User: Which surface of the bacterial Lipo-like protein does this minibinder cover?

Target: MIRTTIAIALAASVSACAASPESKPKPTSPAVAEVTGTLIWRERILLPPSKVTIQLLDVSLMDAPSKVIAEQVVEGVRSPPVAFKLAFDPKKIEPHARYTVSARVETDGQLRFITDTHNPVITNGVKNLEIVAVGVQR

Starting binder: MSRKEMYFEELLYLIRRSRRRVRYEGLSDGDVRYLRHLFYDKLREYKDKIEPEDYREARREFRRFLQ

Structure prediction before any mutation:
């Protein structure tokens, strides 16, 4: 019932609650579409509180860096699943462009998990998906 | 291990693992394209976080992945 009223007013003071179900994404566009889903990894491990970064990327140009269209950061994550919502301006979508969802999990700046497969979205009609990250520890 | 060594070892591991996946698993064109972007972006991000000669080594490994 308390939809957003108190959470907004306490954004700075709520920072101590790292396990907040609201990841505090900033709405940035008056007309938004979303890619939603979950991030998992298959390793059965409880992490120290870790940072998860999930990005919507434009990967259309072979010889250029990817372009970040949207990003969500979730702090204090210890285990999957990690829900995500990536908001973007649908007017900025090119019909022939290639879009993917990428994610990484970092503990104290050390990469623990990363997506290593293409997760196509938007121009293929996909707007909700499960993505899998793989371990990078030795 | 120093922070610089950690970034370098991570980058090499990811590139080499991906080369093995291409060789033994037959990745889709989309996966190969995504991995090219991932490594290009990682090389840019890590350039100032690792020693210059380690960066050159990582770039050599990336070129081998592209082959």
């Amino acid at each position: 019932m308390i939809r957003t009223t108190i959470a907004i007013a306490l954004a700075a003071s709520v920072s101590a609650c790292a396990a907040s179900p609201e990841s505090k994404p900033k709405p940035t566009s008056p007309a938004v579409a979303e890619v939603t889903g979950t991030l998992i990894w298959r390793e059965r491990i409880l992490l120290p509180p870790s940072k998860v970064t999930i990005q919507l990327l434009d990967v259309s140009l072979m010889d250029a860096p990817s372009k970040v269209i949207a990003e969500q950061v979730v702090e204090g994550v210890r285990s999957p699943p990690v829900a995500f919502k990536l908001a973007f301006d649908p007017k900025k979508i090119e019909p022939h462009a290639r879009y993917t969802v990428s994610a990484r999990v970092e503990t104290d700046g050390q990469l623990r998990f990363i997506t290593d497969t293409h997760n196509p979205v938007i121009t293929n009609g996909v707007k909700n998906l499960e993505i899998v990250a793989v371990g990078v520890q030795r | 291990m120093s922070r610089k060594e950690m970034y370098f070892e991570e980058l090499l591991y990811l590139i080499r693992r991906s080369r093995r996946r291409v060789r033994y698993e037959g990745l889709s064109d989309g996966d190969v394209r995504y991995l090219r972007h991932l490594f290009y972006d990682k090389l840019r991000e890590y350039k100032d976080k690792i020693e210059p000669e380690d960066y050159r080594e990582a770039r050599r490994e990336f070129r081998r992945f592209l082959q």

Model: Two binder helices cover a patch of strands and adjoining loops, including target residues Val59 to Ser66, Ile114 to His118, and Val136. All structures and binding outcomes here are computed predictions, not measurements.

User: What does Arg44Met do to the binder?

Model: Arg44, in the second helix, rests against target Pro65. Predicted binding is about the same, so the parent sequence, the best so far, stays. Methionine makes no lasting contact, suggesting that this one is dispensable.

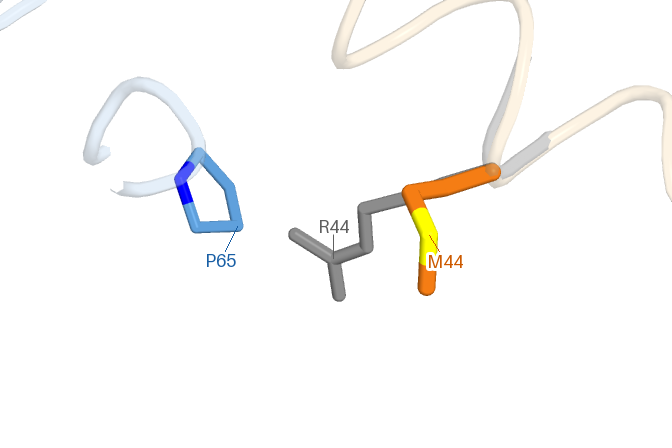
Arg44Met beside target Pro65, with the old side chain gray, the new one orange and target residues blue. Here and below, any dashes link polar atoms that lie close in one sampled model; the text goes by what most predictions agree on, which may be fewer bonds.

User: And Asp31Thr?

Model: Asp31, also in the second helix, touches target Thr117 and hydrogen-bonds to the His118 backbone. The mutant is predicted to bind more tightly and becomes the parent sequence. Threonine keeps both contacts, and binder Arg17 gains a bond to target Gly135. A neutral side chain may be easier to bury here.

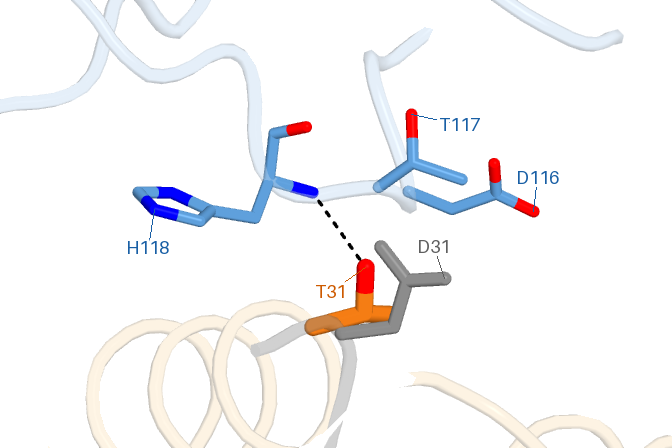
Asp31Thr beside target Asp116, Thr117 and His118.

User: What about Arg17Gln with Arg33Gln?

Model: Arg17, in the first helix, forms a salt bridge with target Asp116; Arg33, in the second, meets target Ser60, Met62 and Arg98. Weaker binding is predicted. Gln33 hydrogen-bonds to target Val59 and Arg98, but Gln17 loses contact, so the missing bridge is a plausible cause.

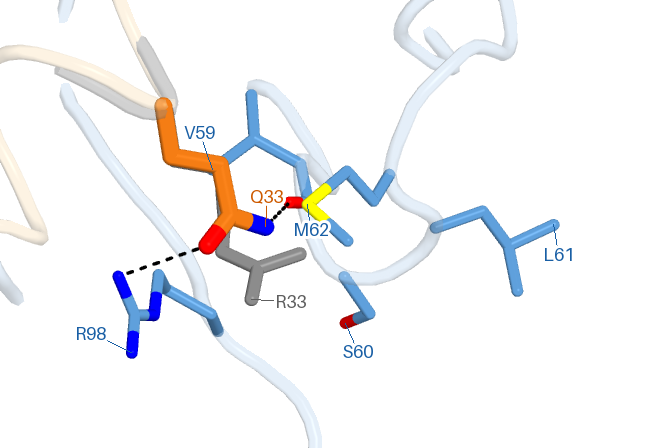
Arg33Gln near target Val59, Met62 and Arg98.

User: Glu9Arg with Tyr40Arg?

Model: Glu9 has no regular partner, while Tyr40 lies against target Ala64 and Pro65. This pair is predicted to bind more tightly and is carried forward. Arg40 hydrogen-bonds to the target's Met62 backbone and Arg9 stays free. That bond may help, though neither mutation is isolated.

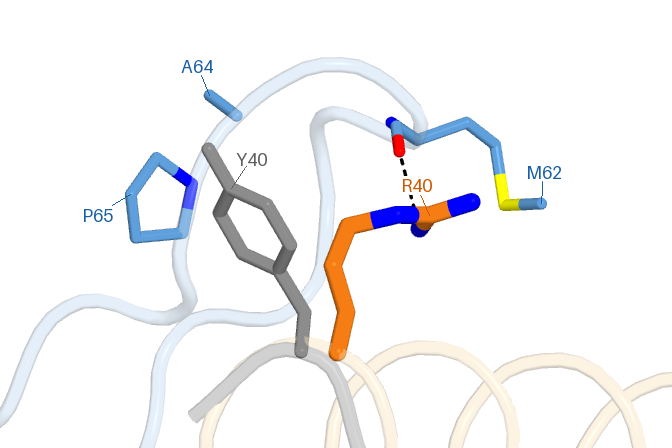
Tyr40Arg beside target Met62, Ala64 and Pro65.

User: How do Met6Arg, Tyr7His and Leu38Arg fare?

Model: Met6 touches target Gln110, Tyr7 has no stable contact, and Leu38 leans on target Ile114. The mutant is expected to bind far more weakly. Arg38 adds bonds to target Thr115 and Asp116, but Arg6 only grazes Gln110, so lost methionine packing may contribute.

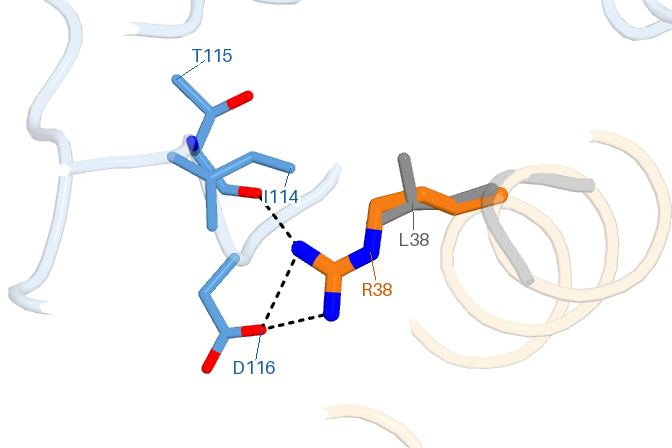
Leu38Arg beside target Ile114, Thr115 and Asp116.

User: Arg17Leu, Gly30Asp and Tyr34Trp?

Model: Arg17 pairs with target Asp116, and Gly30 skims target His118. Tyr34 nestles between target Thr100 and the Asp116 loop, hydrogen-bonding to Ser102 and Thr115. Predicted binding is much weaker. Asp30 pairs with target Arg98 and tryptophan packs broadly, but this apparently cannot replace the tyrosine's hydrogen bonds and Arg17's bridge.

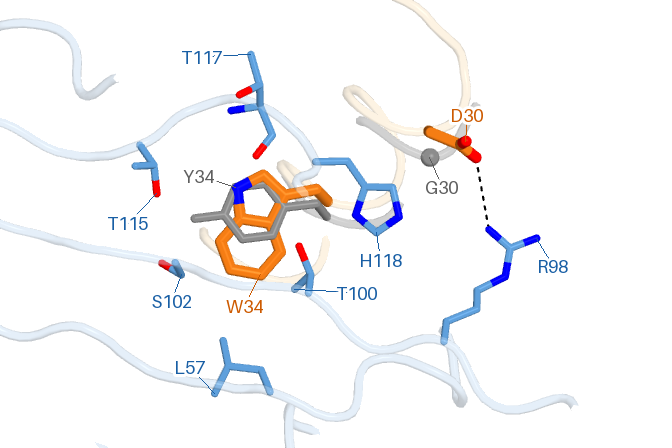
Tyr34Trp and Gly30Asp among target Arg98, Ser102, Thr115 and His118.

User: What happens with Glu10Lys, Arg17Phe and Arg33Tyr?

Model: The original residues contact target Leu111, Asp116 and the Val59 loop, respectively. This mutant is predicted to bind far more weakly. Lys10 bonds to the Leu111 backbone and Tyr33 keeps the loop bonds, which casts suspicion on phenylalanine's inability to pair with Asp116.

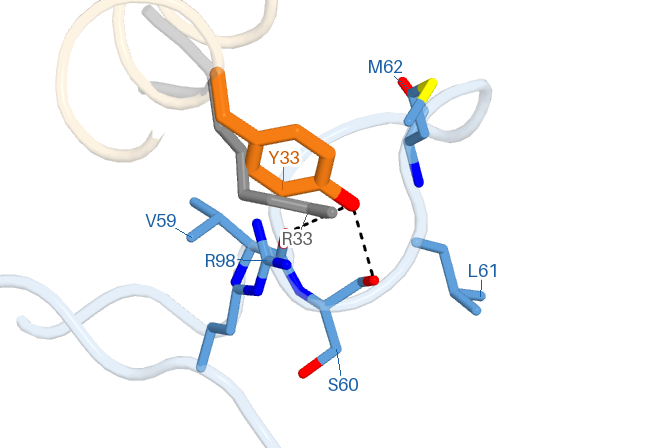
Arg33Tyr near target Val59, Ser60, Met62 and Arg98.

User: Glu10Tyr with Thr31Gln?

Model: Glu10 rests on target Leu111, and Thr31 bonds to target His118. Modelled binding weakens sharply. Both replacements add packing, but binder Tyr34 loses its bonds to target Thr115, perhaps because the larger residues shift the fit.

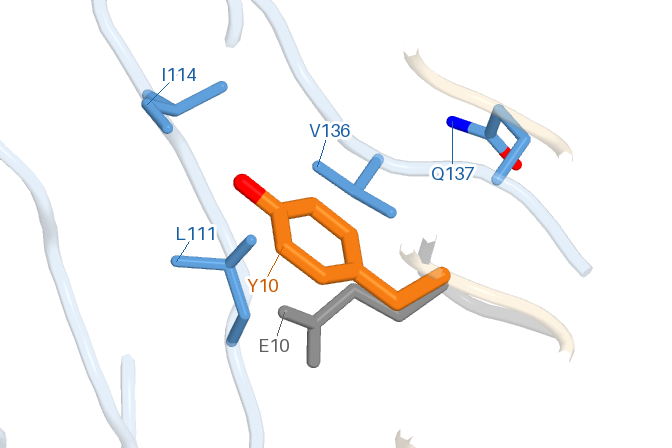
Glu10Tyr beside target Leu111 and Val136.

User: And Met6Arg, Thr31Ser and Arg40Tyr?

Model: These positions contact target Gln110, His118 and Met62, respectively. Much weaker binding is predicted. Ser31 keeps its bond, Tyr40 trades one for packing, and Arg6 hardly reaches Gln110. Binder Tyr34 also loses its bond to target Ser102, so several losses may add up.

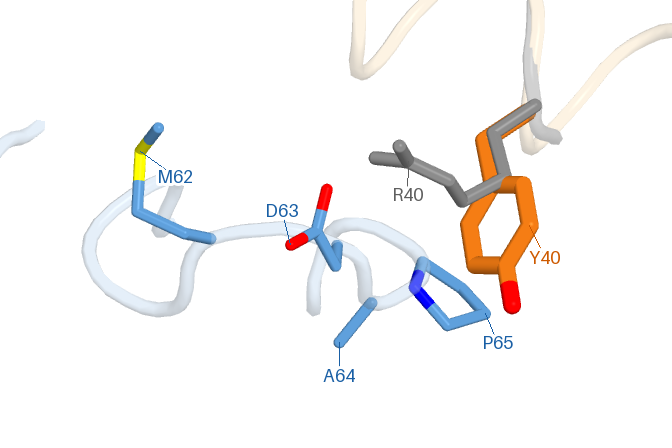
Arg40Tyr along target Met62 to Pro65.

User: What does Leu38Arg do alone?

Model: Leu38 offers target Ile114 a hydrophobic partner. The mutant is predicted to bind more weakly. Arginine keeps that contact, bonds to the target's Thr115 backbone and pairs with Asp116. However, binder Tyr34 loses its bond to target Ser102, and binder Leu35 leaves Asp116, suggesting that arginine disturbs its neighbours in this sequence.

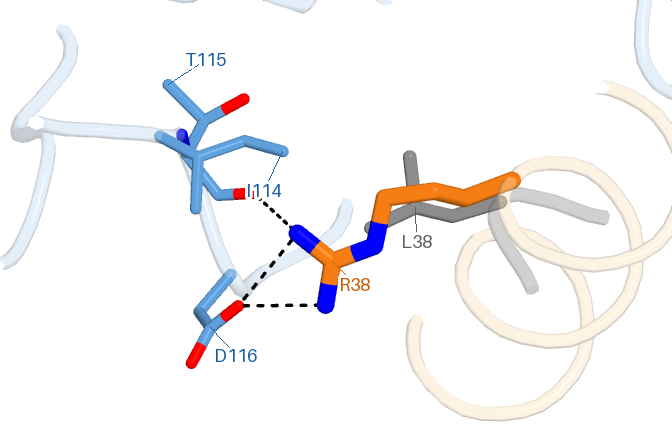
Leu38Arg near target Ile114 to Asp116.

User: Tyr13Ser with Leu14Val?

Model: In the first helix, Tyr13 covers target Val136, while Leu14 brushes target Leu111, Ile114 and Val136. Expected binding is weaker. Ser13 bonds to the Val136 backbone and Val14 touches that residue, but smaller side chains probably cover this hydrophobic patch less well.

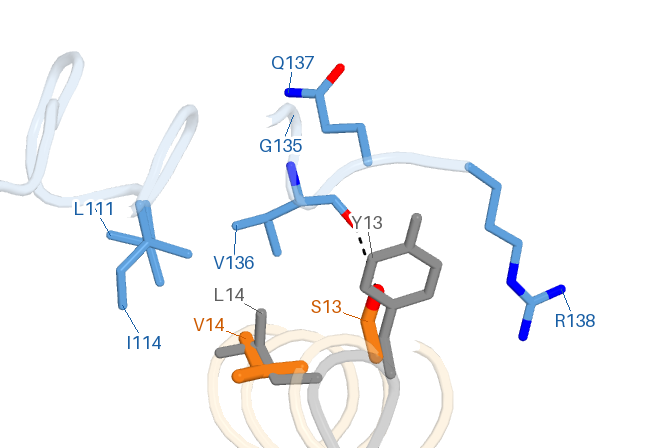
Tyr13Ser and Leu14Val near target Leu111, Ile114 and Val136.

User: Leu14Tyr with Leu38Arg?

Model: Both leucines lie by target Ile114. The pair is predicted to bind far more weakly. No reliable binding arrangement emerges, so crowding around Ile114 is only a guess.

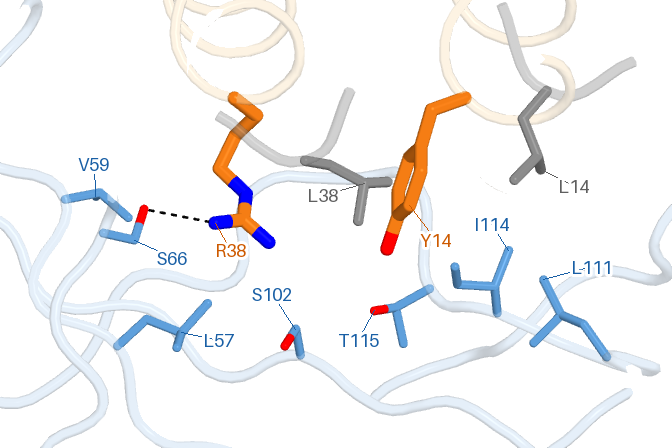
Leu38Arg and Leu14Tyr with target Leu111, Ile114 and Thr115.

User: How about Arg21Met, Leu35Val and Arg40Trp?

Model: Arg21 grips target Asp116 by charge and a backbone bond, Leu35 touches it too, and Arg40 bonds to target Met62. Predicted binding falls steeply, and the binder's placement is uncertain. Losing both arginines' polar contacts could be responsible.

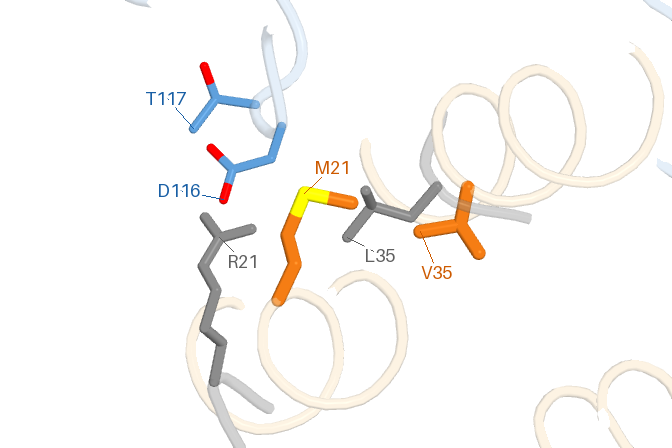
Arg21Met and Leu35Val with target Asp116 and Thr117.

User: Leu14Tyr, Gly30Glu and Arg33Lys?

Model: Leu14 borders the hydrophobic patch, Gly30 skims target His118, and Arg33 bonds to target Val59 and Ser60. The mutant is expected to bind much more weakly, with no trustworthy contacts to read. Both Leu14Tyr mutants behave this way, hinting that tyrosine is too bulky there.

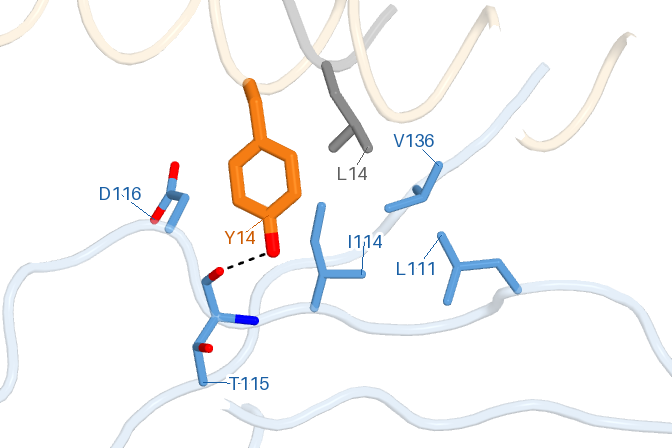
Leu14Tyr with target Leu111, Ile114 and Val136.

User: Arg33Trp with His37Ile?

Model: Both original residues hydrogen-bond to the backbone of the target's Val59 loop. Predicted binding is essentially unchanged, and the parent sequence stays. Trp33 keeps the Val59 bond and Ile37 lies against target Val59 and Met62, so packing may offset lost hydrogen bonds.

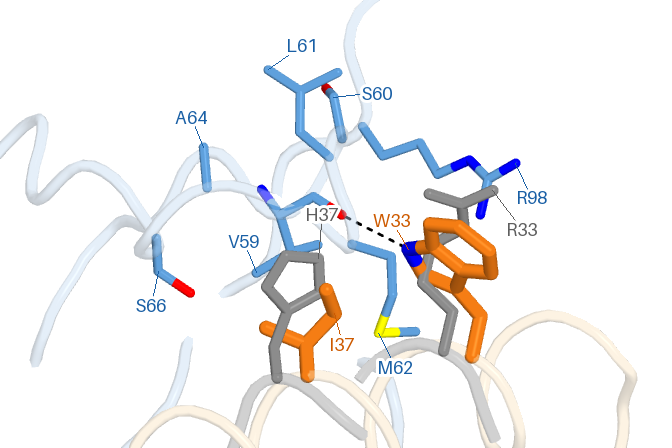
Arg33Trp and His37Ile near target Val59, Met62 and Arg98.

User: What about Thr31Asp with Arg40Tyr?

Model: Thr31 and Arg40 bond to the target backbone at His118 and Met62. Restoring the starting residues gives weaker predicted binding. Asp31 keeps its bond, while Tyr40 only packs against the loop. Arg9 remains, so it seems insufficient to explain the earlier gains.

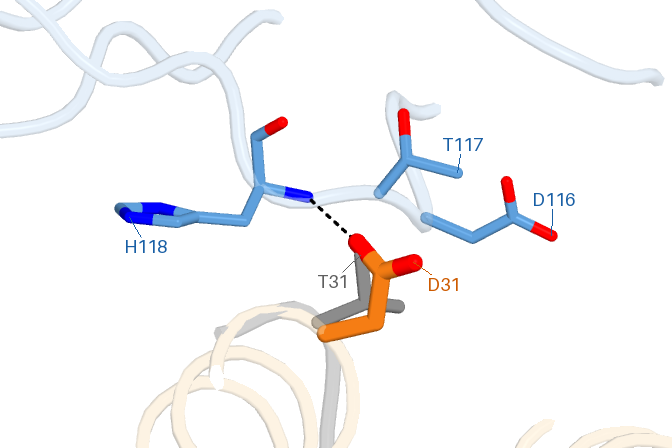
Thr31Asp beside target Asp116 to His118.

User: Gly30Asn, Tyr34Gln and Arg36Ile?

Model: Gly30 lies near target His118, Tyr34 bonds to target Ser102 and Thr115, and Arg36 touches target Met62. Far weaker binding is predicted, without a dependable structure of the complex. Losing the aromatic ring is a likely contributor, though it is not isolated.

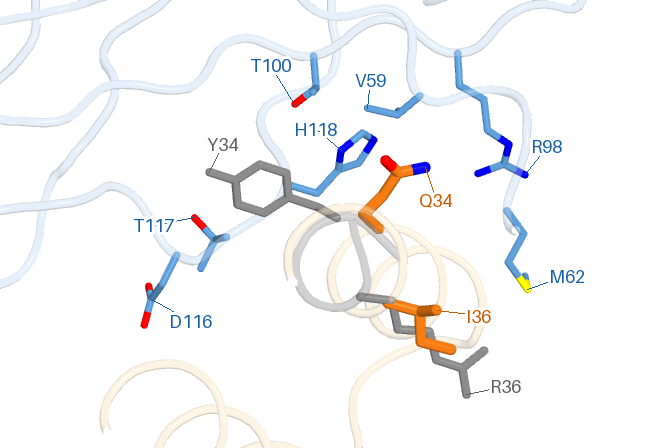
Tyr34Gln and Arg36Ile with target Met62, Thr100 and His118.

User: And Met1Gln, Tyr7His and Leu38Arg?

Model: Met1, at the chain's tip, and Tyr7 lack stable contacts; Leu38 sits on target Ile114. This mutant is predicted to bind more tightly and becomes the parent sequence. Arg38 again engages target Thr115 and Asp116, and His7 grazes target Gly109. Binder Arg3, Glu10 and Tyr13 gain bonds to the target backbone. Since Leu38Arg alone does worse, the combination may seat the first helix better, though the contacts do not show how.

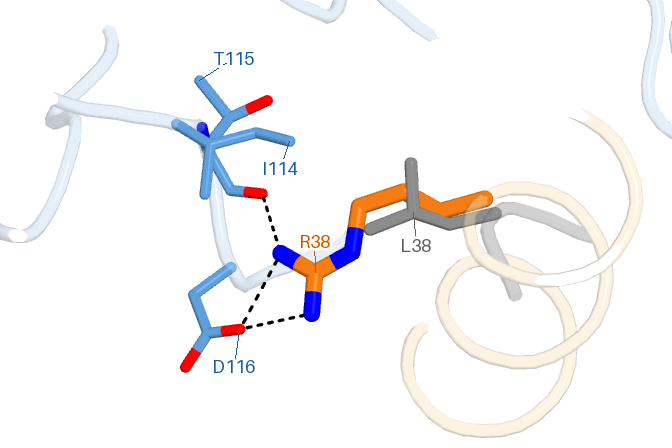
Leu38Arg with target Ile114, Thr115 and Asp116.

User: Phe39Asn with Lys42Leu?

Model: In the second helix, Phe39 has no regular target partner, and Lys42 sits near the similarly charged target Arg104. Tighter binding is predicted, and both mutations are kept. Asn39 stays free, Leu42 lightly touches target Arg104 and Ile114, and binder Leu14 settles onto the hydrophobic patch. Relief of charge repulsion is plausible, although the mutations come together.

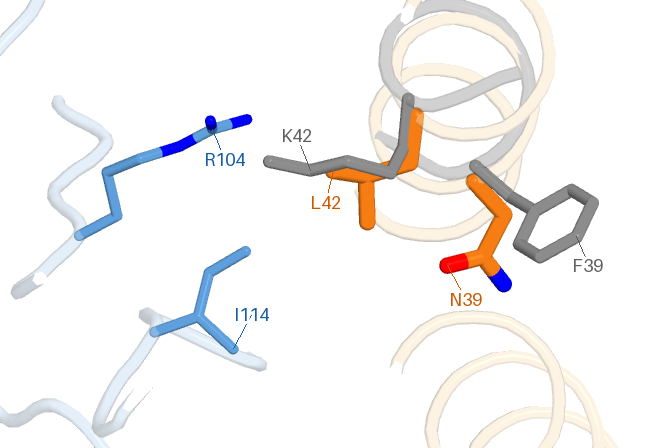
Lys42Leu and Phe39Asn with target Arg104 and Ile114.

User: Which design is best overall?

Model: That last mutant, which is predicted to bind far more tightly than the starting binder. It carries Met1Gln, Tyr7His, Glu9Arg, Asp31Thr, Leu38Arg, Phe39Asn, Tyr40Arg and Lys42Leu.

Final binder: QSRKEMHFRELLYLIRRSRRRVRYEGLSDGTVRYLRHRNRDLLREYKDKIEPEDYREARREFRRFLQ

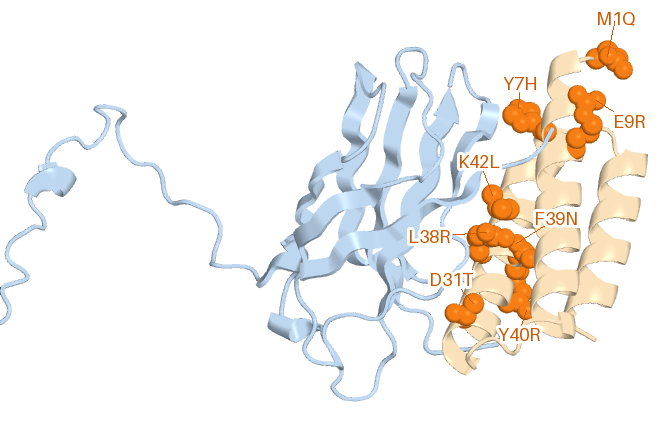
The final complex, with the target pale blue, the binder pale orange and mutated side chains as orange spheres.

User: What does this target want from a binder?

Model: The predictions favor a firm hold on target Ile114 to His118. Binder Tyr34 supplies a ring and hydrogen bonds, Arg17 and Arg21 pair with target Asp116, and a small, neutral Thr31 meets the target backbone. Binder Arg38 fits here only in some combinations.

On either side, they favor hydrophobic packing from binder Met6, Tyr13 and Leu14, and hydrogen bonds from binder Arg33, His37 and Arg40 to the target's Val59 loop, although tryptophan at 33 with isoleucine at 37 is tolerated. An uncharged residue at 42 appears to suit target Arg104.

They disfavor replacing Tyr34 or the arginines at 17 and 21, shrinking 13 and 14 together, and placing tyrosine at 14 or arginine at 6. Most of this evidence comes from combined mutations, so the individual preferences remain inferences.